# Side-chain swaps in a minibinder against a Kre9/Knh1-like protein

The target is the yeast cell wall synthesis Kre9/Knh1-like N-terminal domain-containing protein from Cylindrobasidium torrendii FP15055 ss-10.

Target sequence: MKFSTTALLSFAAVASANWNSPAAGQDLKIGEKFTLDWTVARYFKESPGTITVLLSNGDFGAGKSATRLVDNLDYKEWAGSYNATYNTELTANPGYGGQAGAYQLVILETFNGYGSPAFEYYTLDVNLVN

Starting binder sequence: MKKKYDYSIEFYSPSTGETFEFRGSATAASEEEVVKQAKELLIKVLGLPASDIIKVISAEIKER

Predicted structure:
């Protein structure tokens, strides 16, 4: 079997990540800690790197402002199956003037994409509450 | 009318001398706007100088 199907999935592969925590639509209390537990499957010959986690007050892809929660977090485990797991506690900080409402939790992944640096981001809808 | 797109775009940055791939999604009126949004977001994410004239080497853009 050729990897033509893998190449097709690679084109549409922005959804190969798994948000173990938090859950989509979860309420996060402003100023309180929550657990991030996130897993990504990398395509053959790509290797995991670091993630930066942000909290955006709208559509991140459209350039809405975002507060950085952690920079360059290393993976916890990479067991040779092209999967990397990231786990940490973060604070639900909406940034200066941030209010309760609908936000996106954003993971910006920096990785080695076939011999050159590559970046990909992933979003999860969450609600910030008081 | 805006549509949702998934993209993988290979950029060259003259200020760093590096080529890199940026994968993401956008809501835009056209593929041209997707590339523009991706460039602007990438500059912010990487902290590149506003004067960096990054170039598109290749782009794969798919309407969702």
């Amino acid at each position: 079997m050729k990897f033509s199907t893998t190449a097709l999935l690679s084109f549409a592969a922005v959804a190969s990540a798994n948000w173990n925590s938090p859950a989509a639509g979860q309420d996060l209390k402003i100023g309180e800690k929550f657990t991030l537990d996130w897993t990504v499957a990398r395509y053959f010959k790509e290797s995991p790197g670091t993630i930066t986690v942000l909290l955006s007050n709208g559509d991140f892809g459209a350039g809405k402002s975002a507060t950085r929660l952690v920079d360059n977090l290393d993976y916890k485990e990479w067991a040779g199956s092209y999967n990397a797991t990231y786990n940490t506690e973060l604070t639900a900080n909406p940034g200066y003037g941030g209010q309760a409402g609908a936000y996106q939790l954003v993971i910006l992944e920096t990785f080695n994409g076939y011999g050159s640096p590559a970046f990909e981001y992933y979003t999860l809808d969450v609600n910030l509450v008081n | 009318m805006k549509k949702k797109y998934d993209y993988s775009i290979e950029f060259y940055s003259p200020s760093t001398g590096e080529t890199f791939e940026f994968r993401g999604s956008a809501t835009a009126a056209s593929e041209e706007e997707v590339v523009k949004q991706a460039k602007e977001l990438l500059i912010k994410v990487l902290g590149l100088p506003a004067s960096d004239i990054i170039k598109v080497i290749s782009a794969e853009i798919k309407e969702r």

All structures and effects on binding described here are computational predictions, and none has been measured.

## 1. V45M

Binder V45, in the helix, rests against target L108. The V45M mutant should bind less avidly than the starting design, which serves as the first template. The model cannot place this variant reliably, so the cause is uncertain, but a long, flexible methionine may fit less well than a compact, branched valine.

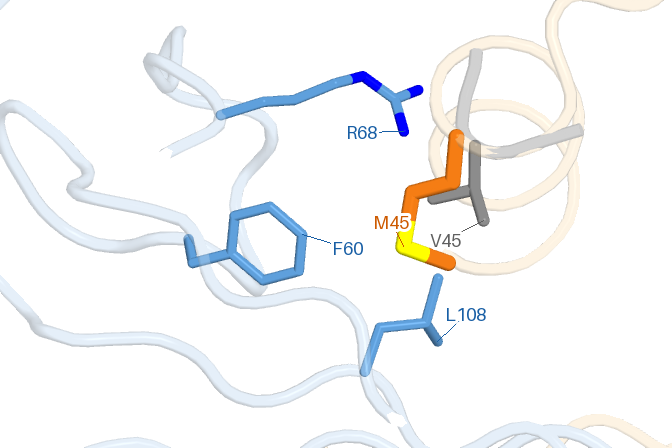
V45M near target F60, R68 and L108, with the old side chain in gray, the new one in orange and target residues in blue. Dashes in these pictures mark polar contacts in a single prediction; the discussion ignores those that don't recur across predictions.

## 2. L42M

Binder L42, also in the helix, makes no consistent contact with the target. With L42M applied, binding is presumably maintained. Methionine makes no lasting contact either, and its similar size and hydrophobicity probably make it an adequate substitute. The template is unchanged.

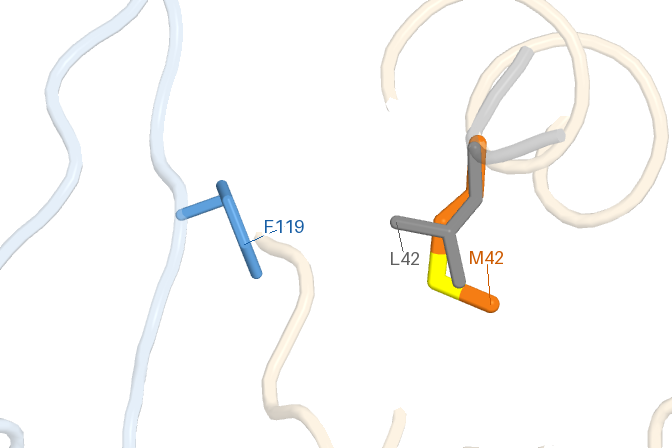
L42M near target F119.

## 3. L41E

The binder's helical L41 nestles against target F60, G61 and Y121. As a result of L41E, predicted affinity falls sharply. No dependable binding arrangement emerges. The likely reason is that a carboxylate pressed between aromatic rings gives up its water without finding a compensating charge.

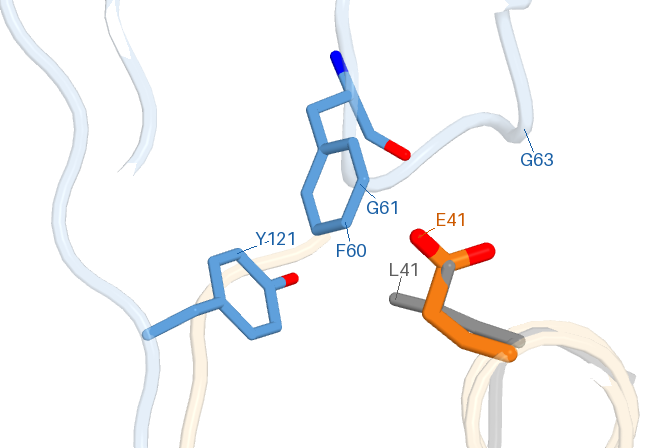
L41E, overlaid on the earlier design's pose, with target F60, G61, G63 and Y121.

## 4. G24A

Binder G24, in strand 2, only grazes target Y121. It would seem that G24A leaves predicted affinity lower. The variant's position on the target is uncertain. Its neighbors R23 and S25 form backbone hydrogen bonds to Y121 in the template, so even a methyl group may crowd this close approach.

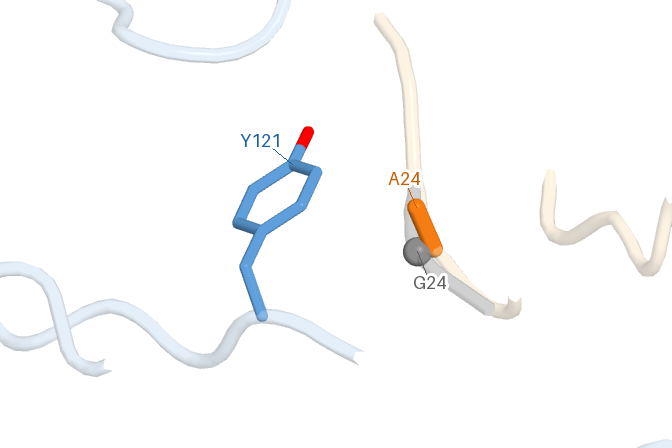
G24A beside target Y121.

## 5. E60D

Binder E60, in strand 3, lies against target F11. The E60D form is expected to perform on a par with the template. The shorter aspartate touches target A7 instead, which suggests that the F11 contact matters little. The template keeps E60.

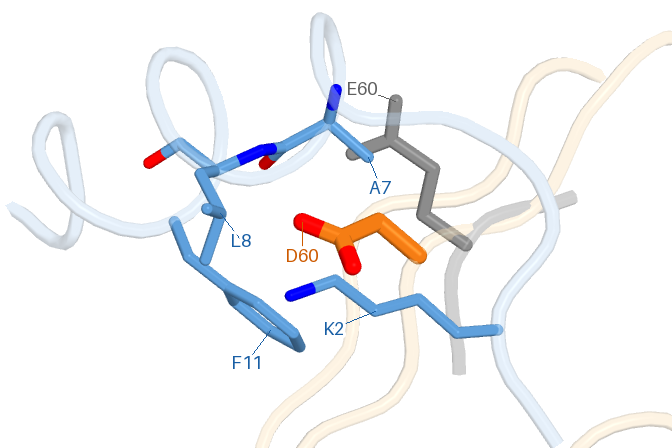
E60D with target K2, A7, L8 and F11.

## 6. A26V

Binder A26, in strand 2, has no persistent partner on the target. Compared with the template, A26V produces tighter predicted binding. Valine reaches target loop residues G61 and A62, and binder Y7 now leans on target Y121. Two extra methyl groups probably fill space beside the loop, and valine's β-branched shape suits a strand. This variant becomes the template.

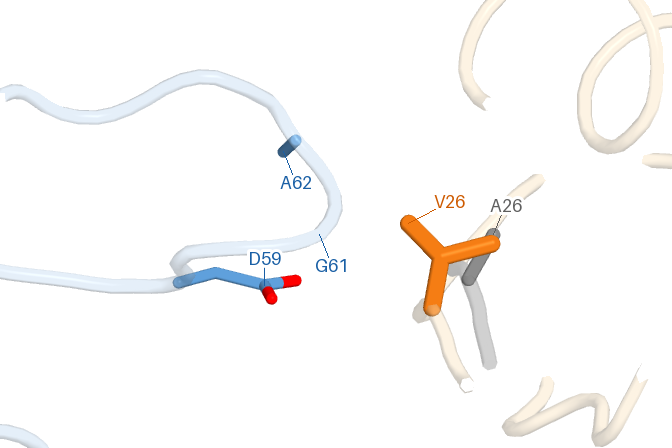
A26V with target D59, G61 and A62.

## 7. K62E

Binder K62, in strand 3, touches target F11 in the starting design but has no regular contact in the current template. The K62E mutant should bind much as the template does. Glutamate also stays clear of the target, so the sign of the charge appears unimportant here. The swap is not retained.

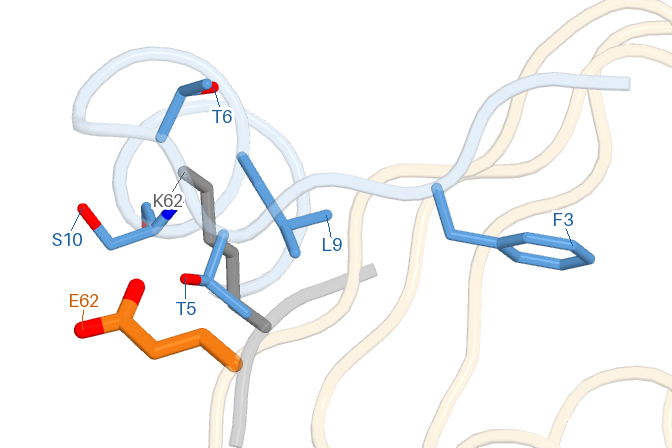
K62E with target F3, T5, T6, L9 and S10.

## 8. R64E

R64, the binder's last residue, forms no lasting contact with the target. With R64E applied, binding is presumably reduced. Glutamate forms none either, so the contacts do not explain the loss.

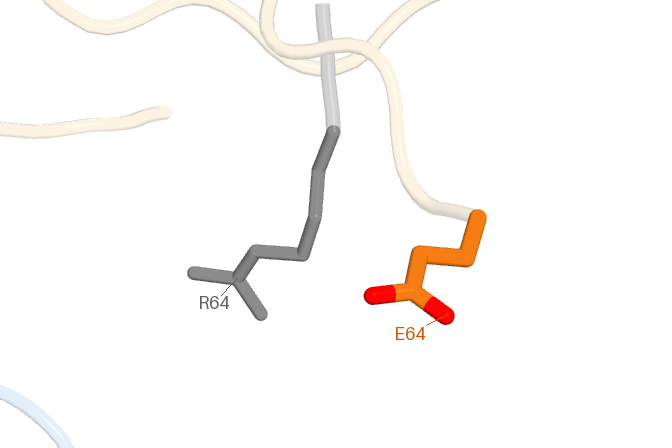
R64E, with the old binder overlaid on the new pose and no target residue close enough to draw.

## 9. G24I

This swap puts isoleucine in place of the binder glycine that brushes target Y121. As a result of G24I, computed affinity decreases steeply. The model finds no trustworthy pose. The penalty exceeds that of alanine, as would be expected if there is little room for a side chain.

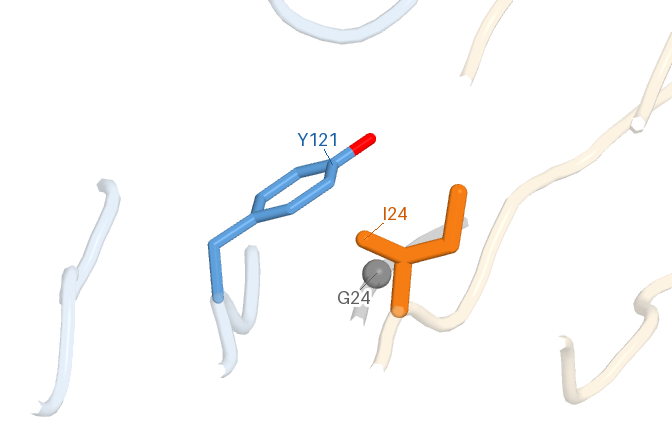
G24I beside target Y121.

## 10. G24Y

Here an aromatic ring replaces binder G24, at the edge of target Y121. It would seem that G24Y leaves predicted affinity far lower. Again the complex cannot be modelled with confidence. Together, the alanine, isoleucine and tyrosine variants suggest that glycine's lack of a side chain lets strand 2 lie close to the target.

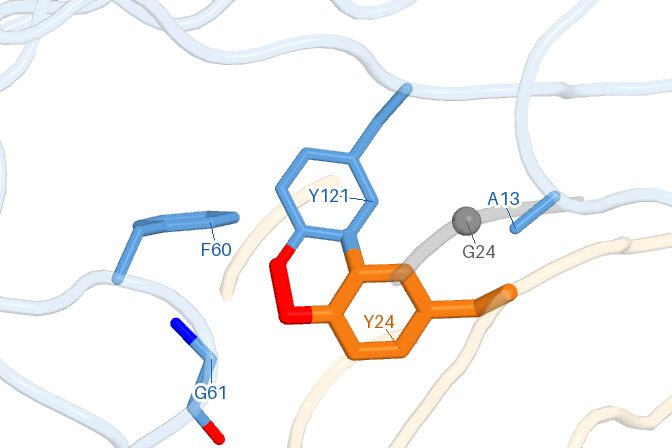
G24Y with target A13, F60, G61 and Y121.

## 11. V45I

Binder V45, the helix residue that meets target L108, is now changed to isoleucine. The V45I form is predicted to perform better than the template. Isoleucine keeps the L108 contact. Unlike methionine, it preserves valine's β-branch while adding a carbon, which may give a snugger fit. The template now carries A26V and V45I.

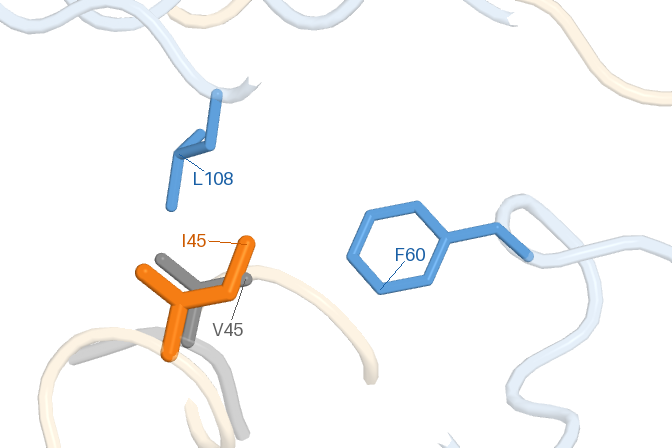
V45I with target F60 and L108.

## 12. K62V

In this template, binder K62 again lies against target F11. By comparison, K62V produces much looser predicted binding. Valine touches target L9 instead, and binder E21 is no longer close to the similarly charged target E46. These changes do not readily explain so large a loss. Since glutamate is tolerated in an earlier template, the position may prefer a longer, polar side chain.

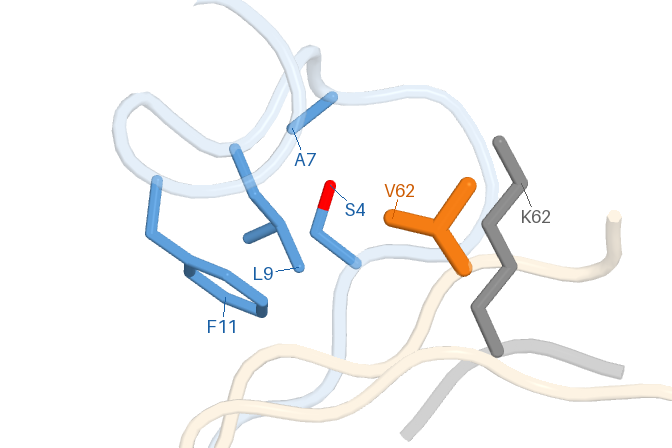
K62V with target S4, A7, L9 and F11.

## 13. Q37F

Binder Q37, in the helix, sits against target A62. The Q37F mutant should bind less avidly than the template. Phenylalanine still touches A62, but binder R23 loses target V14, binder K62 loses target F11, and binder E21 parts from target E46. The rigid ring gains no new partner and may nudge the binder out of position.

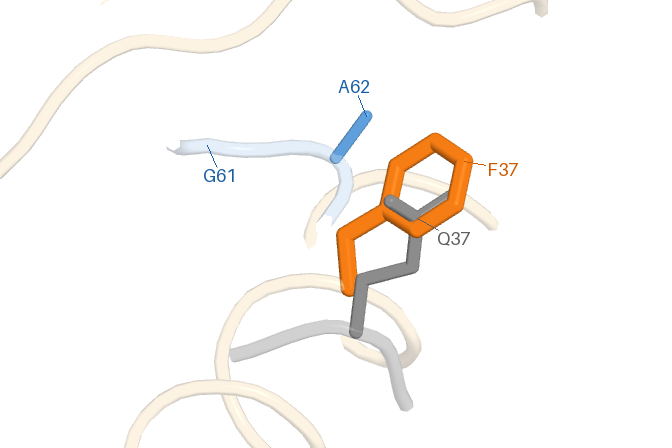
Q37F with target G61 and A62.

## 14. V26F

Binder V26 fits against target G61 and A62. With V26F applied, binding is presumably much reduced. Phenylalanine keeps both contacts, while binder Q37 gains a hydrogen bond to the A62 backbone and binder I45 reaches target F60. However, binder Y7 no longer leans on target Y121, and binder R23 and E21 part from target V14 and E46, respectively. The ring is probably too large to fit without disturbing the surrounding interface.

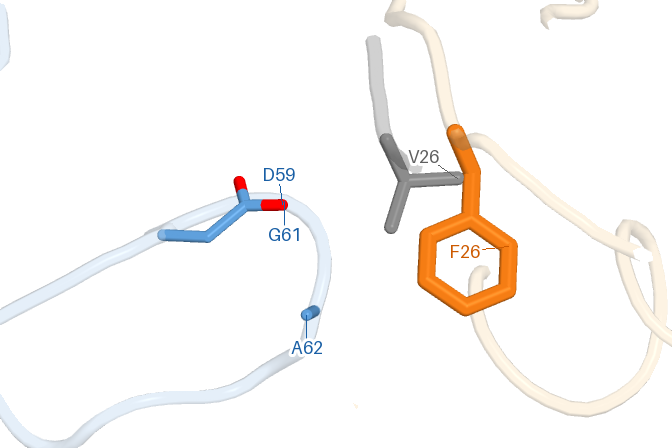
V26F with target D59, G61 and A62.

## 15. V26D

The same binder valine, next to target G61 and A62, is replaced by aspartate. As a result of V26D, predicted affinity drops greatly. The new carboxylate lies near target D59, and the binder shifts. As with V26F, binder I45 gains target F60, while Y7, R23 and E21 lose the same interactions. Charge repulsion, together with the loss of valine's nonpolar contact, is the likely cause.

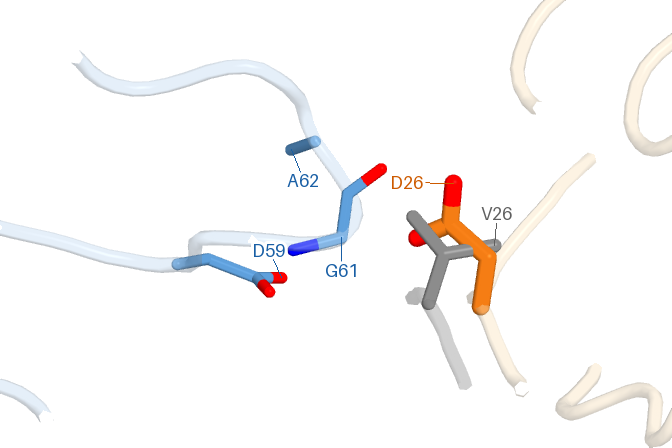
V26D with target D59, G61 and A62.

## 16. I61V

Binder I61, in strand 3, makes only glancing contact with target F11. It would seem that I61V leaves computed affinity much lower. Valine has no consistent target contact, and binder T27 loses its backbone hydrogen bond to target D59. Binder I45 gains target F60, while binder R23 and E21 part from target V14 and E46. So slight a contact with F11 hardly explains the loss, and isoleucine may instead help support the binder's fold.

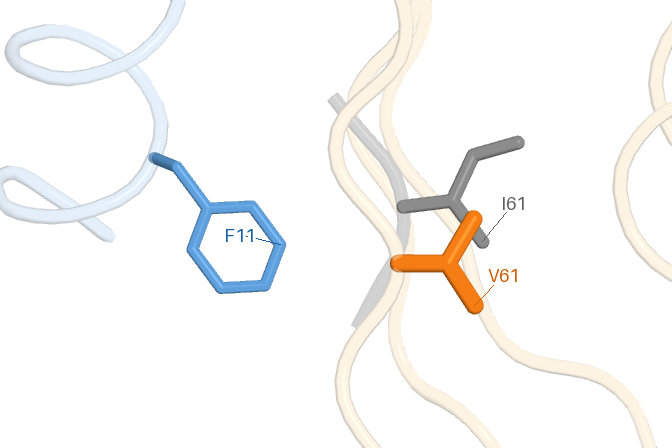
I61V beside target F11.

## 17. I54L

Binder I54 lies in a loop and has no sustained contact with the target. The I54L form is predicted to perform better than the template. Leucine makes no direct contact either, but binder L42 and I45 now both reach target F119, while binder R23 loses target V14 and binder K62 loses target F11. The swap may adjust the binder's internal packing so that its helix settles against F119. It is carried forward.

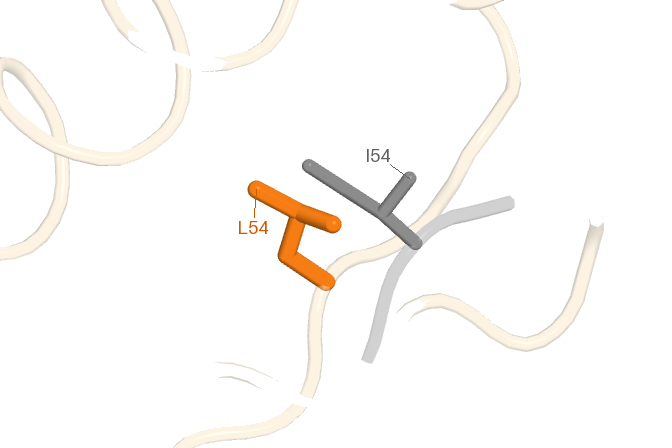
I54L, with no target residue close enough to draw.

## The final design and the target's preferences

The best design combines A26V, V45I and I54L. It is predicted to bind far better than the starting design, with a confidently modelled interface.

Final binder sequence: MKKKYDYSIEFYSPSTGETFEFRGSVTAASEEEVVKQAKELLIKILGLPASDILKVISAEIKER

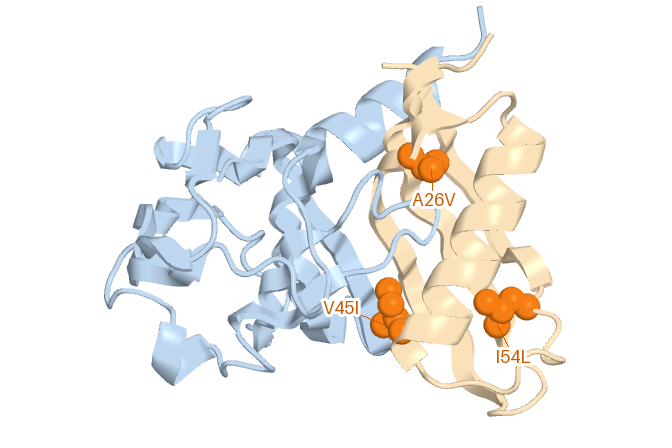
The final complex, with the target in pale blue, the binder in pale orange and side chains that differ from the start as orange spheres.

The predictions favor a binder whose strand 2 pairs with the target strand from P117 to Y121, through the backbone of binder E21, R23 and S25. Binder R23 also forms salt bridges with target E46 and E120, despite the nearby target R42. The binder's aromatic F20, F22 and Y7 together cover target P117, F119 and Y121. These residues persist throughout, although no swap tests them.

The binder's helix supplies the adjoining hydrophobic surface: L41 against target F60, G61 and Y121, I45 against target L108 and F119, and L42 and L46 against target F119. Binder position 24 fares best as glycine, 26 as valine and 45 as isoleucine. Away from the main contacts, the models favor L54, I61 and R64, for less certain reasons.

The predictions argue against an acidic residue at binder position 26 or 41, a side chain at 24, phenylalanine at 26 or 37, methionine at 45 and valine at 62. Where the binder meets this target closely, they favor small additions of nonpolar bulk that leave the strand pairing undisturbed.